# Refining a minibinder against an HTH LytTR-type domain-containing protein

The target is an HTH LytTR-type domain-containing protein.

Target sequence: MKLTIDIDDKYSEPSITIQSNEWSEELEEIAAMIKGKKKKRLFGVEKEQTVLLEPHEIDYIYAEQRKVYACIGNRDIEIRRKLYEVEEMLASYGFMRFSKSVIGNLNHIARFELSFNGNLCAYFHSGNKEYITRKFVVPIKDQLQMGGDSDDR

Starting binder sequence: SDLEVDVDVERDGKTVRITITDDHGNQIITILTYDDDGEFQKMVMYVDFDPNDPQRYEMRRLMLLILAMMMQ

The two are predicted to dock like this:
């Protein structure tokens, strides 16, 4: 990799341009480092200590009694943010709203179960489970059909 | 959007097994169970995607479409 630094008074703000003939893991790490410094970080509180939450470790986010938690395996870590704020922060990491109170990580799901009474349950690889309400699944069909199905046969 | 899949349907008694496989080996396995009167009882959908395969995102879109259709 070649680095060139151009410092001149004509520039009103710094910028970074990455030029490559292909996308690589090296470029992914550099881009993530640069973006990570400017993006909001998700923090939680565990035993009165602030902890950094990594989206890829989280099974789901849930709201309970006006508090928001991240479920990581068998740990529940409080997040001092509103559920909709966490939803926005995690949207690019494969999280989907499951209900008024739950945001699930689709990358961690092993299976879904739908019973005859209409209850849909997502089972995570960790063994955790969370329910998905119809209100949040049925509209996705319309959005997927409009965006991706116009040419599918 | 232009995902090509192989679909296998297997019927055994009151159970229908639908296996959807893309050309990378990612799978959605849906098991439908019916009662003695032929009424739907339960669906189980297993998700078997390669976590490092970008094509899993297209399979995820198909998975979500199937879930939405089943819940209508």

All structures and binding effects described here are computed predictions, not experimental measurements.

## The pairing strand and the helix

Step 1 applies Q41V+M69G to the starting binder, our initial template (the best design so far). The binder's Gln41 forms a backbone hydrogen bond with target Phe116, and its Met69 rests against target Lys141. Predicted affinity falls sharply, and no reliable complex emerges. Glycine may destabilize the helix, although the two changes cannot be separated.

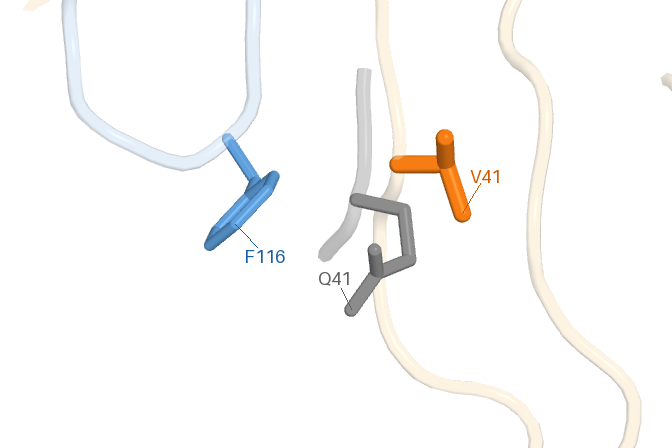
Q41V near target Phe116, with the old side chain gray, the new one orange and target residues blue. Each close-up shows one of several predicted models, with close polar atoms joined by dashes; the description keeps to bonds found in a majority of the models.

Step 2 tries F40V+L67Y+M70I. Phe40 contacts target Leu114 and Phe116, Leu67 meets Phe112, and Met70 grazes Leu114. The variant is a much poorer predicted binder, with no dependable placement. One possibility is that tyrosine is too bulky for the space beside Phe112.

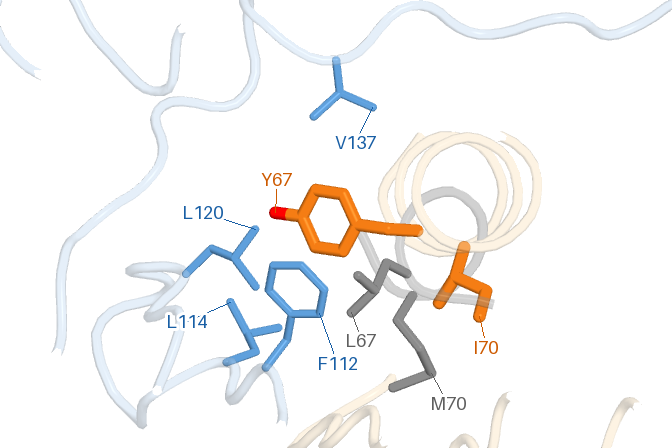
L67Y+M70I among target Phe112, Leu114, Leu120 and Val137.

Step 3 makes M43Q+Y46L+V47N along the strand. Met43 and Val47 pair with the target backbone and contact Leu114 and Phe112, respectively, while Tyr46 lies against Arg111. Predicted affinity decreases greatly. The binding mode becomes uncertain, perhaps because two polar amides cover this hydrophobic surface poorly.

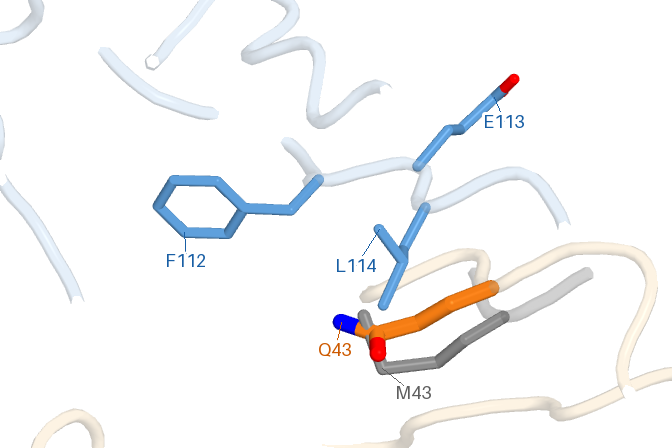
M43Q overlaid on the template's pose, beside target Phe112, Glu113 and Leu114.

Step 4 introduces L64V+M71R in the helix. Leu64 touches target Met96 and Leu106; Met71 nestles among Leu114, Leu120, Arg134 and Val137. The pair is predicted to diminish binding severely and gives no trustworthy complex. Arginine may bring charge into a largely nonpolar pocket, and valine may be too short.

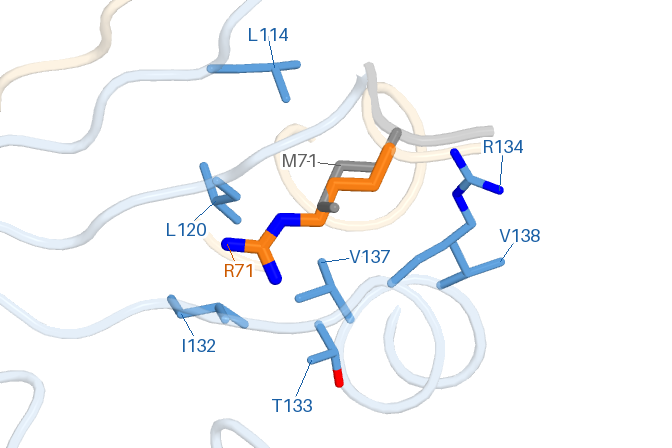
M71R overlaid on the template's pose, near target Leu114, Leu120, Arg134 and Val137.

Step 5, L64F, enlarges the side chain facing target Met96 and Leu106. Predicted affinity is essentially unchanged, so the template stays. Phe64 keeps both partners, suggesting room for a ring, though the binder's Leu65 and Ala68 lose contact with target Lys141.

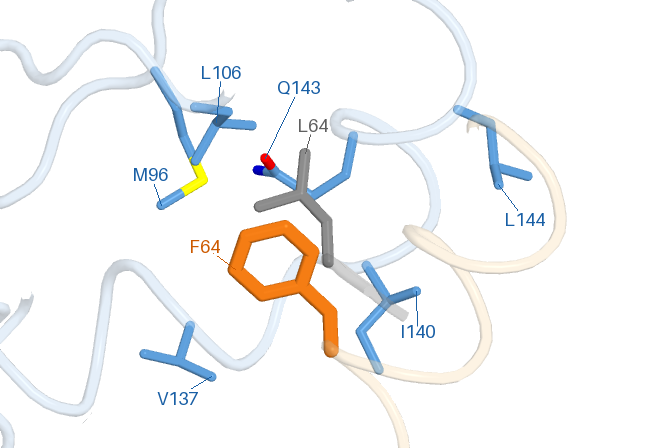
L64F among target Met96, Leu106, Ile140 and Leu144.

In step 6, K42G+R61M replaces a lysine that brushes target Leu114 and Ser115 and an arginine that leans on Leu144. Predicted affinity falls steeply, and the binder cannot be placed reliably. Glycine could loosen the strand, but either change may be responsible.

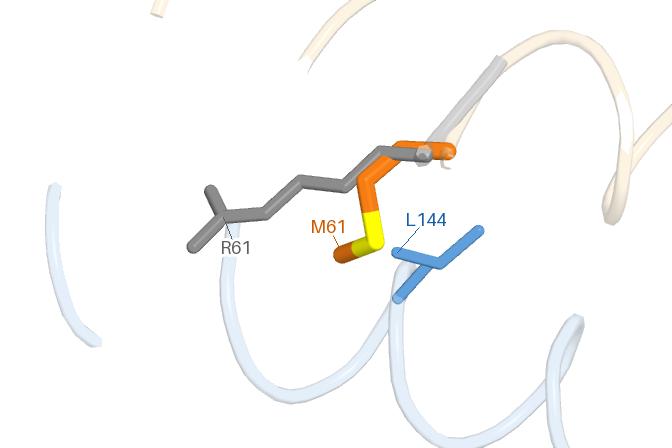
R61M beside target Leu144.

Step 7 tests V44A+V47L, at valines touching target Glu113 and Phe112, respectively. The combination is expected to reduce affinity greatly, and the docking is unresolved. Losing two β-branched residues, which favor strands, may weaken the backbone pairing.

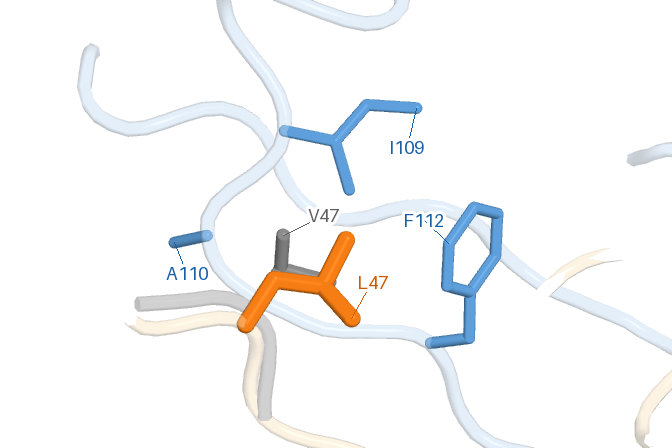
V47L near target Ile109, Ala110 and Phe112.

## The rim around target Asn107, Ser115 and Leu144

Step 8 is R60Q. On the helix, Arg60 lies against target Leu106 and hydrogen-bonds to Asn107. Predicted affinity increases, and this design becomes the template. Gln60 keeps the hydrogen bond without the Leu106 contact, so a shorter, neutral polar group seems sufficient.

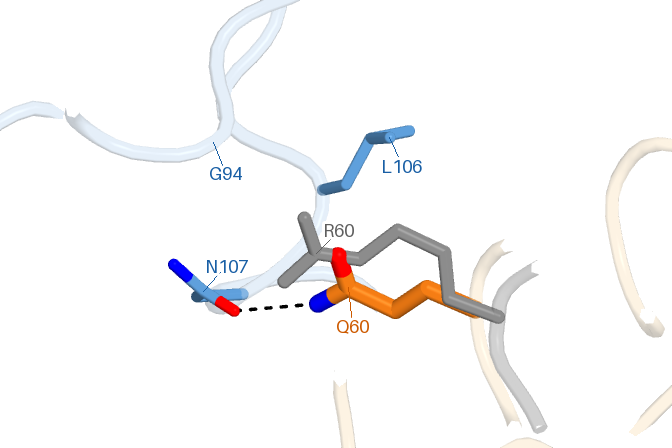
R60Q near target Gly94, Leu106 and Asn107.

Step 9 combines F40M+K42F. In this template, Phe40 contacts target Phe116, while Lys42 only skims Leu114. Predicted affinity rises markedly, and both changes carry forward. Met40 makes only glancing contacts, but Phe42 spreads across target Glu113, Leu114 and Ser115. The ring plausibly adds useful packing over the paired strands, although neither change is tested alone.

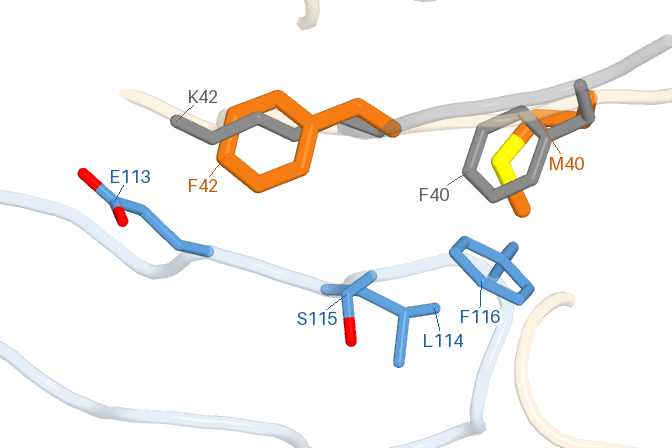
F40M+K42F along target Glu113, Leu114, Ser115 and Phe116.

Step 10 makes the single change R61K, where arginine touches target Leu144. The result is a far poorer predicted binder with no reliable pose. The charge is conserved, and the contacts offer no explanation.

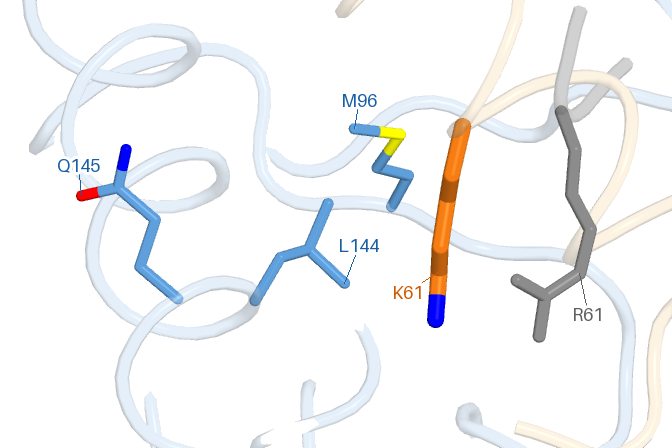
R61K near target Met96, Leu144 and Gln145.

Step 11 tries Y46D+R61K, at residues contacting target Arg111 and Leu144, respectively. Predicted affinity holds about level, and the template is retained. Asp46 forms a salt bridge with Arg111, which binder Val44 now also touches, and Lys61 still reaches Leu144. The bridge may offset a cost of R61K.

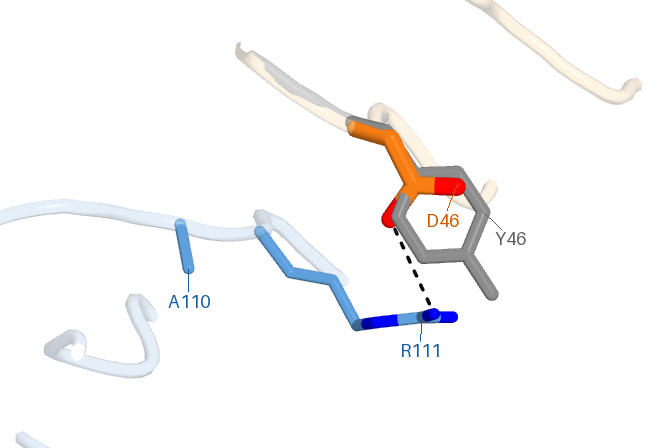
Y46D beside target Ala110 and Arg111.

Step 12 applies D2N+T30I+F42K. Asp2 and Thr30 have no steady target partners, whereas Phe42 covers target Glu113, Leu114 and Ser115. Predicted affinity decreases sharply. Asn2 grazes target Arg153, Ile30 stays unengaged, and Lys42 keeps only Glu113, forming a salt bridge. As in step 9, broad packing appears preferable to lysine here, though the other changes may contribute.

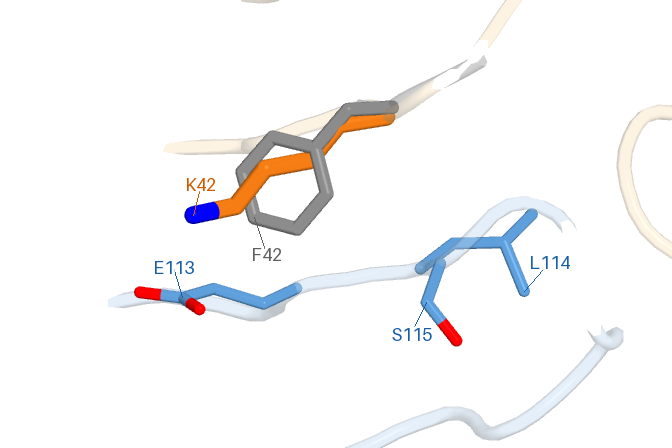
F42K beside target Glu113, Leu114 and Ser115.

## The helix near target Lys141 and the strand's side chains

Step 13 pairs Y46D+M69D. Tyr46 rests on target Arg111, and Met69 has no persistent contact in this template. The changes are predicted to diminish binding greatly, leaving the complex ill defined. Since Y46D is tolerated in step 11, suspicion falls on M69D.

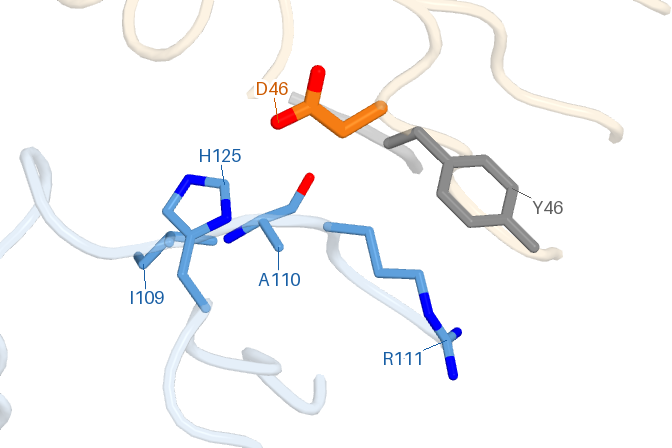
Y46D near target Ile109, Ala110, Arg111 and His125.

Step 14 makes Y46W+Q60F+Q72G. Tyr46 contacts target Arg111, while Gln60 and Gln72 hydrogen-bond to Asn107 and Lys141, respectively. Predicted affinity falls substantially. Trp46 keeps Arg111 and Phe60 meets Leu106 and Asn107, but Gly72 scarcely reaches the target, and binder Leu64 loses Leu106. The added bulk probably cannot repay two lost hydrogen bonds.

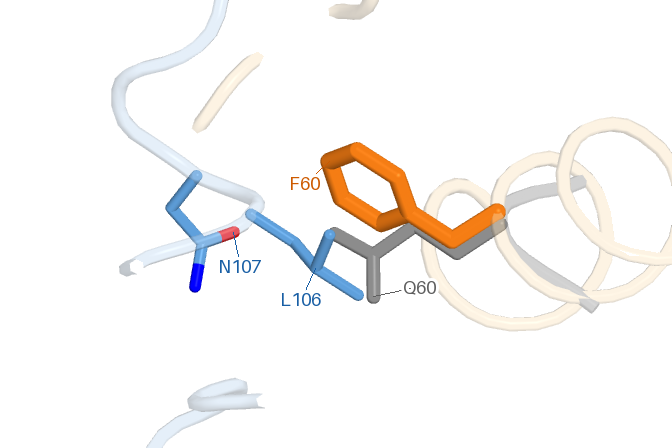
Q60F beside target Leu106 and Asn107.

Step 15 isolates M69D, replacing a methionine with no steady target partner. This is a much poorer predicted binder, without a dependable pose. Lost contacts do not explain it; aspartate's low helix propensity might matter in this sequence context.

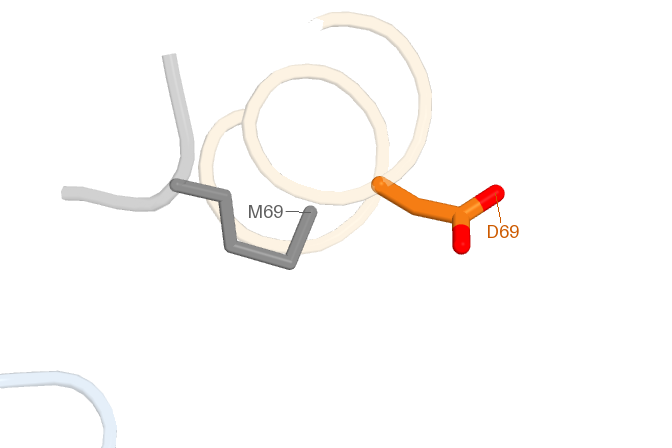
M69D overlaid on the template's pose, with no target residue close enough to draw.

Step 16 introduces M45F+M71L+Q72E. Met45 pairs with and lies against target Phe112, Met71 occupies the pocket lined by Leu120, and Gln72 hydrogen-bonds to Lys141. The set is expected to reduce affinity strongly. Phe45 keeps its contacts, Glu72 forms a salt bridge with Lys141, and binder Leu67 gains Leu120 and Val137. However, Leu71 loses Leu120 and a backbone hydrogen bond to target Arg134, and binder Val47 loses Phe112. These losses may outweigh the gains.

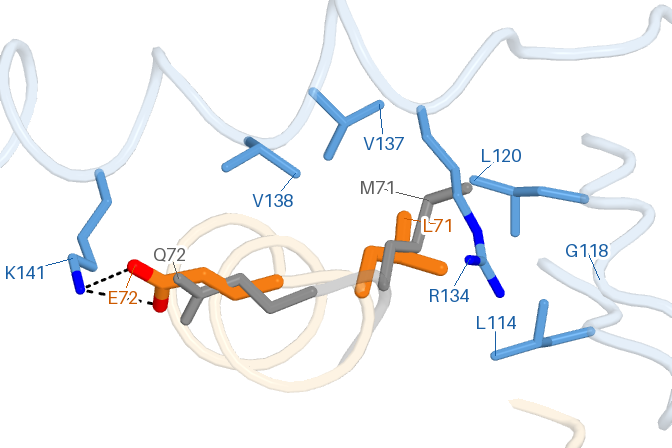
M71L+Q72E among target Leu114, Leu120, Arg134, Val138 and Lys141.

Step 17 tests S1T+F42M+Y57F. Ser1 and Tyr57 lightly touch target Gly148 and Asn107, respectively, while Phe42 spans Glu113 through Ser115. Predicted affinity decreases steeply, and the binder's placement is uncertain. Removing the ring at position 42 is a plausible but unisolated cause.

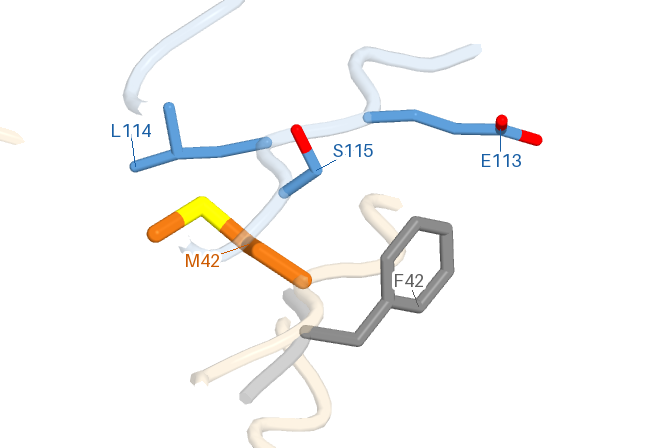
F42M overlaid on the template's pose, beside target Glu113, Leu114 and Ser115.

Step 18 combines T30I+R61K+M69D. Of the old residues, only Arg61 has a steady target contact, with Leu144. Predicted affinity rises, and all three changes are kept. Lys61 retains Leu144, Asp69 forms a salt bridge with target Lys141, and Ile30 has no steady partner. The bridge may help, but the contacts do not explain why two individually damaging changes succeed together with T30I.

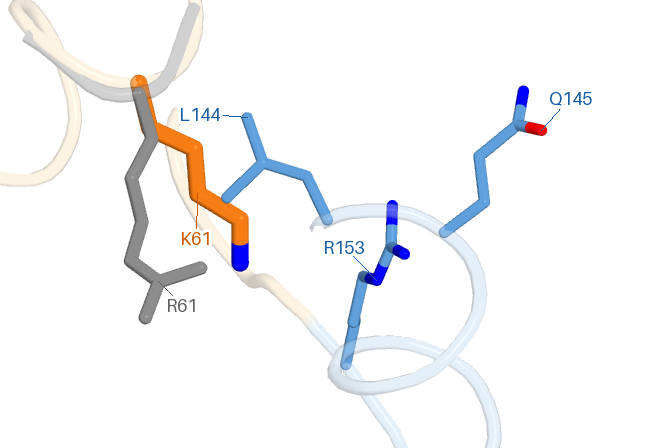
R61K near target Leu144, Gln145 and Arg153.

## The interface as a whole

The best design comes from step 18. It carries T30I+F40M+K42F+R60Q+R61K+M69D and is a far better predicted binder than the start.

Final sequence: SDLEVDVDVERDGKTVRITITDDHGNQIIIILTYDDDGEMQFMVMYVDFDPNDPQRYEMQKLMLLILADMMQ

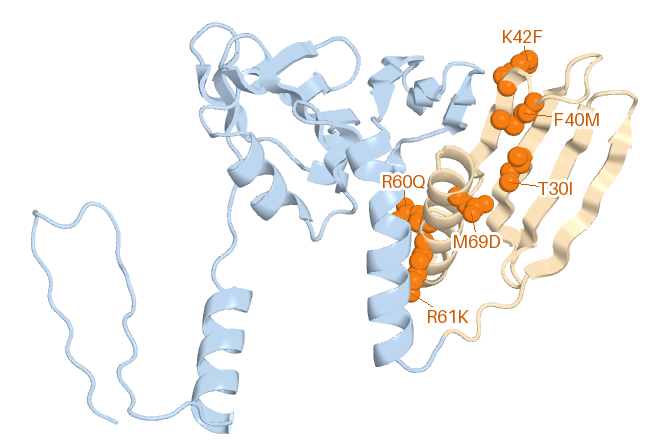
The final complex, with the target pale blue, the binder pale orange and side chains that differ from the start as orange spheres.

The predictions favor a binder strand whose residues 41, 43, 45 and 47 pair with the backbone of target Phe116, Leu114, Phe112 and Ala110. Nonpolar side chains complete the core: the binder's Met45, Val47, Met63 and Leu67 surround Phe112, Met43 covers Leu114, and Met71 reaches Leu120 and Val137. Position 64 accepts leucine or phenylalanine.

At the rim, they favor phenylalanine at binder position 42, introduced alongside Met40, and glutamine at 60 facing target Asn107. Lys61 and Asp69 are favored only in combination, as tested with Ile30.

They disfavor variants that introduce glycine at the interface or put polar groups in the nonpolar core, although that evidence comes from combined changes. A new salt bridge does not guarantee higher predicted affinity, particularly when packing is lost at the same time.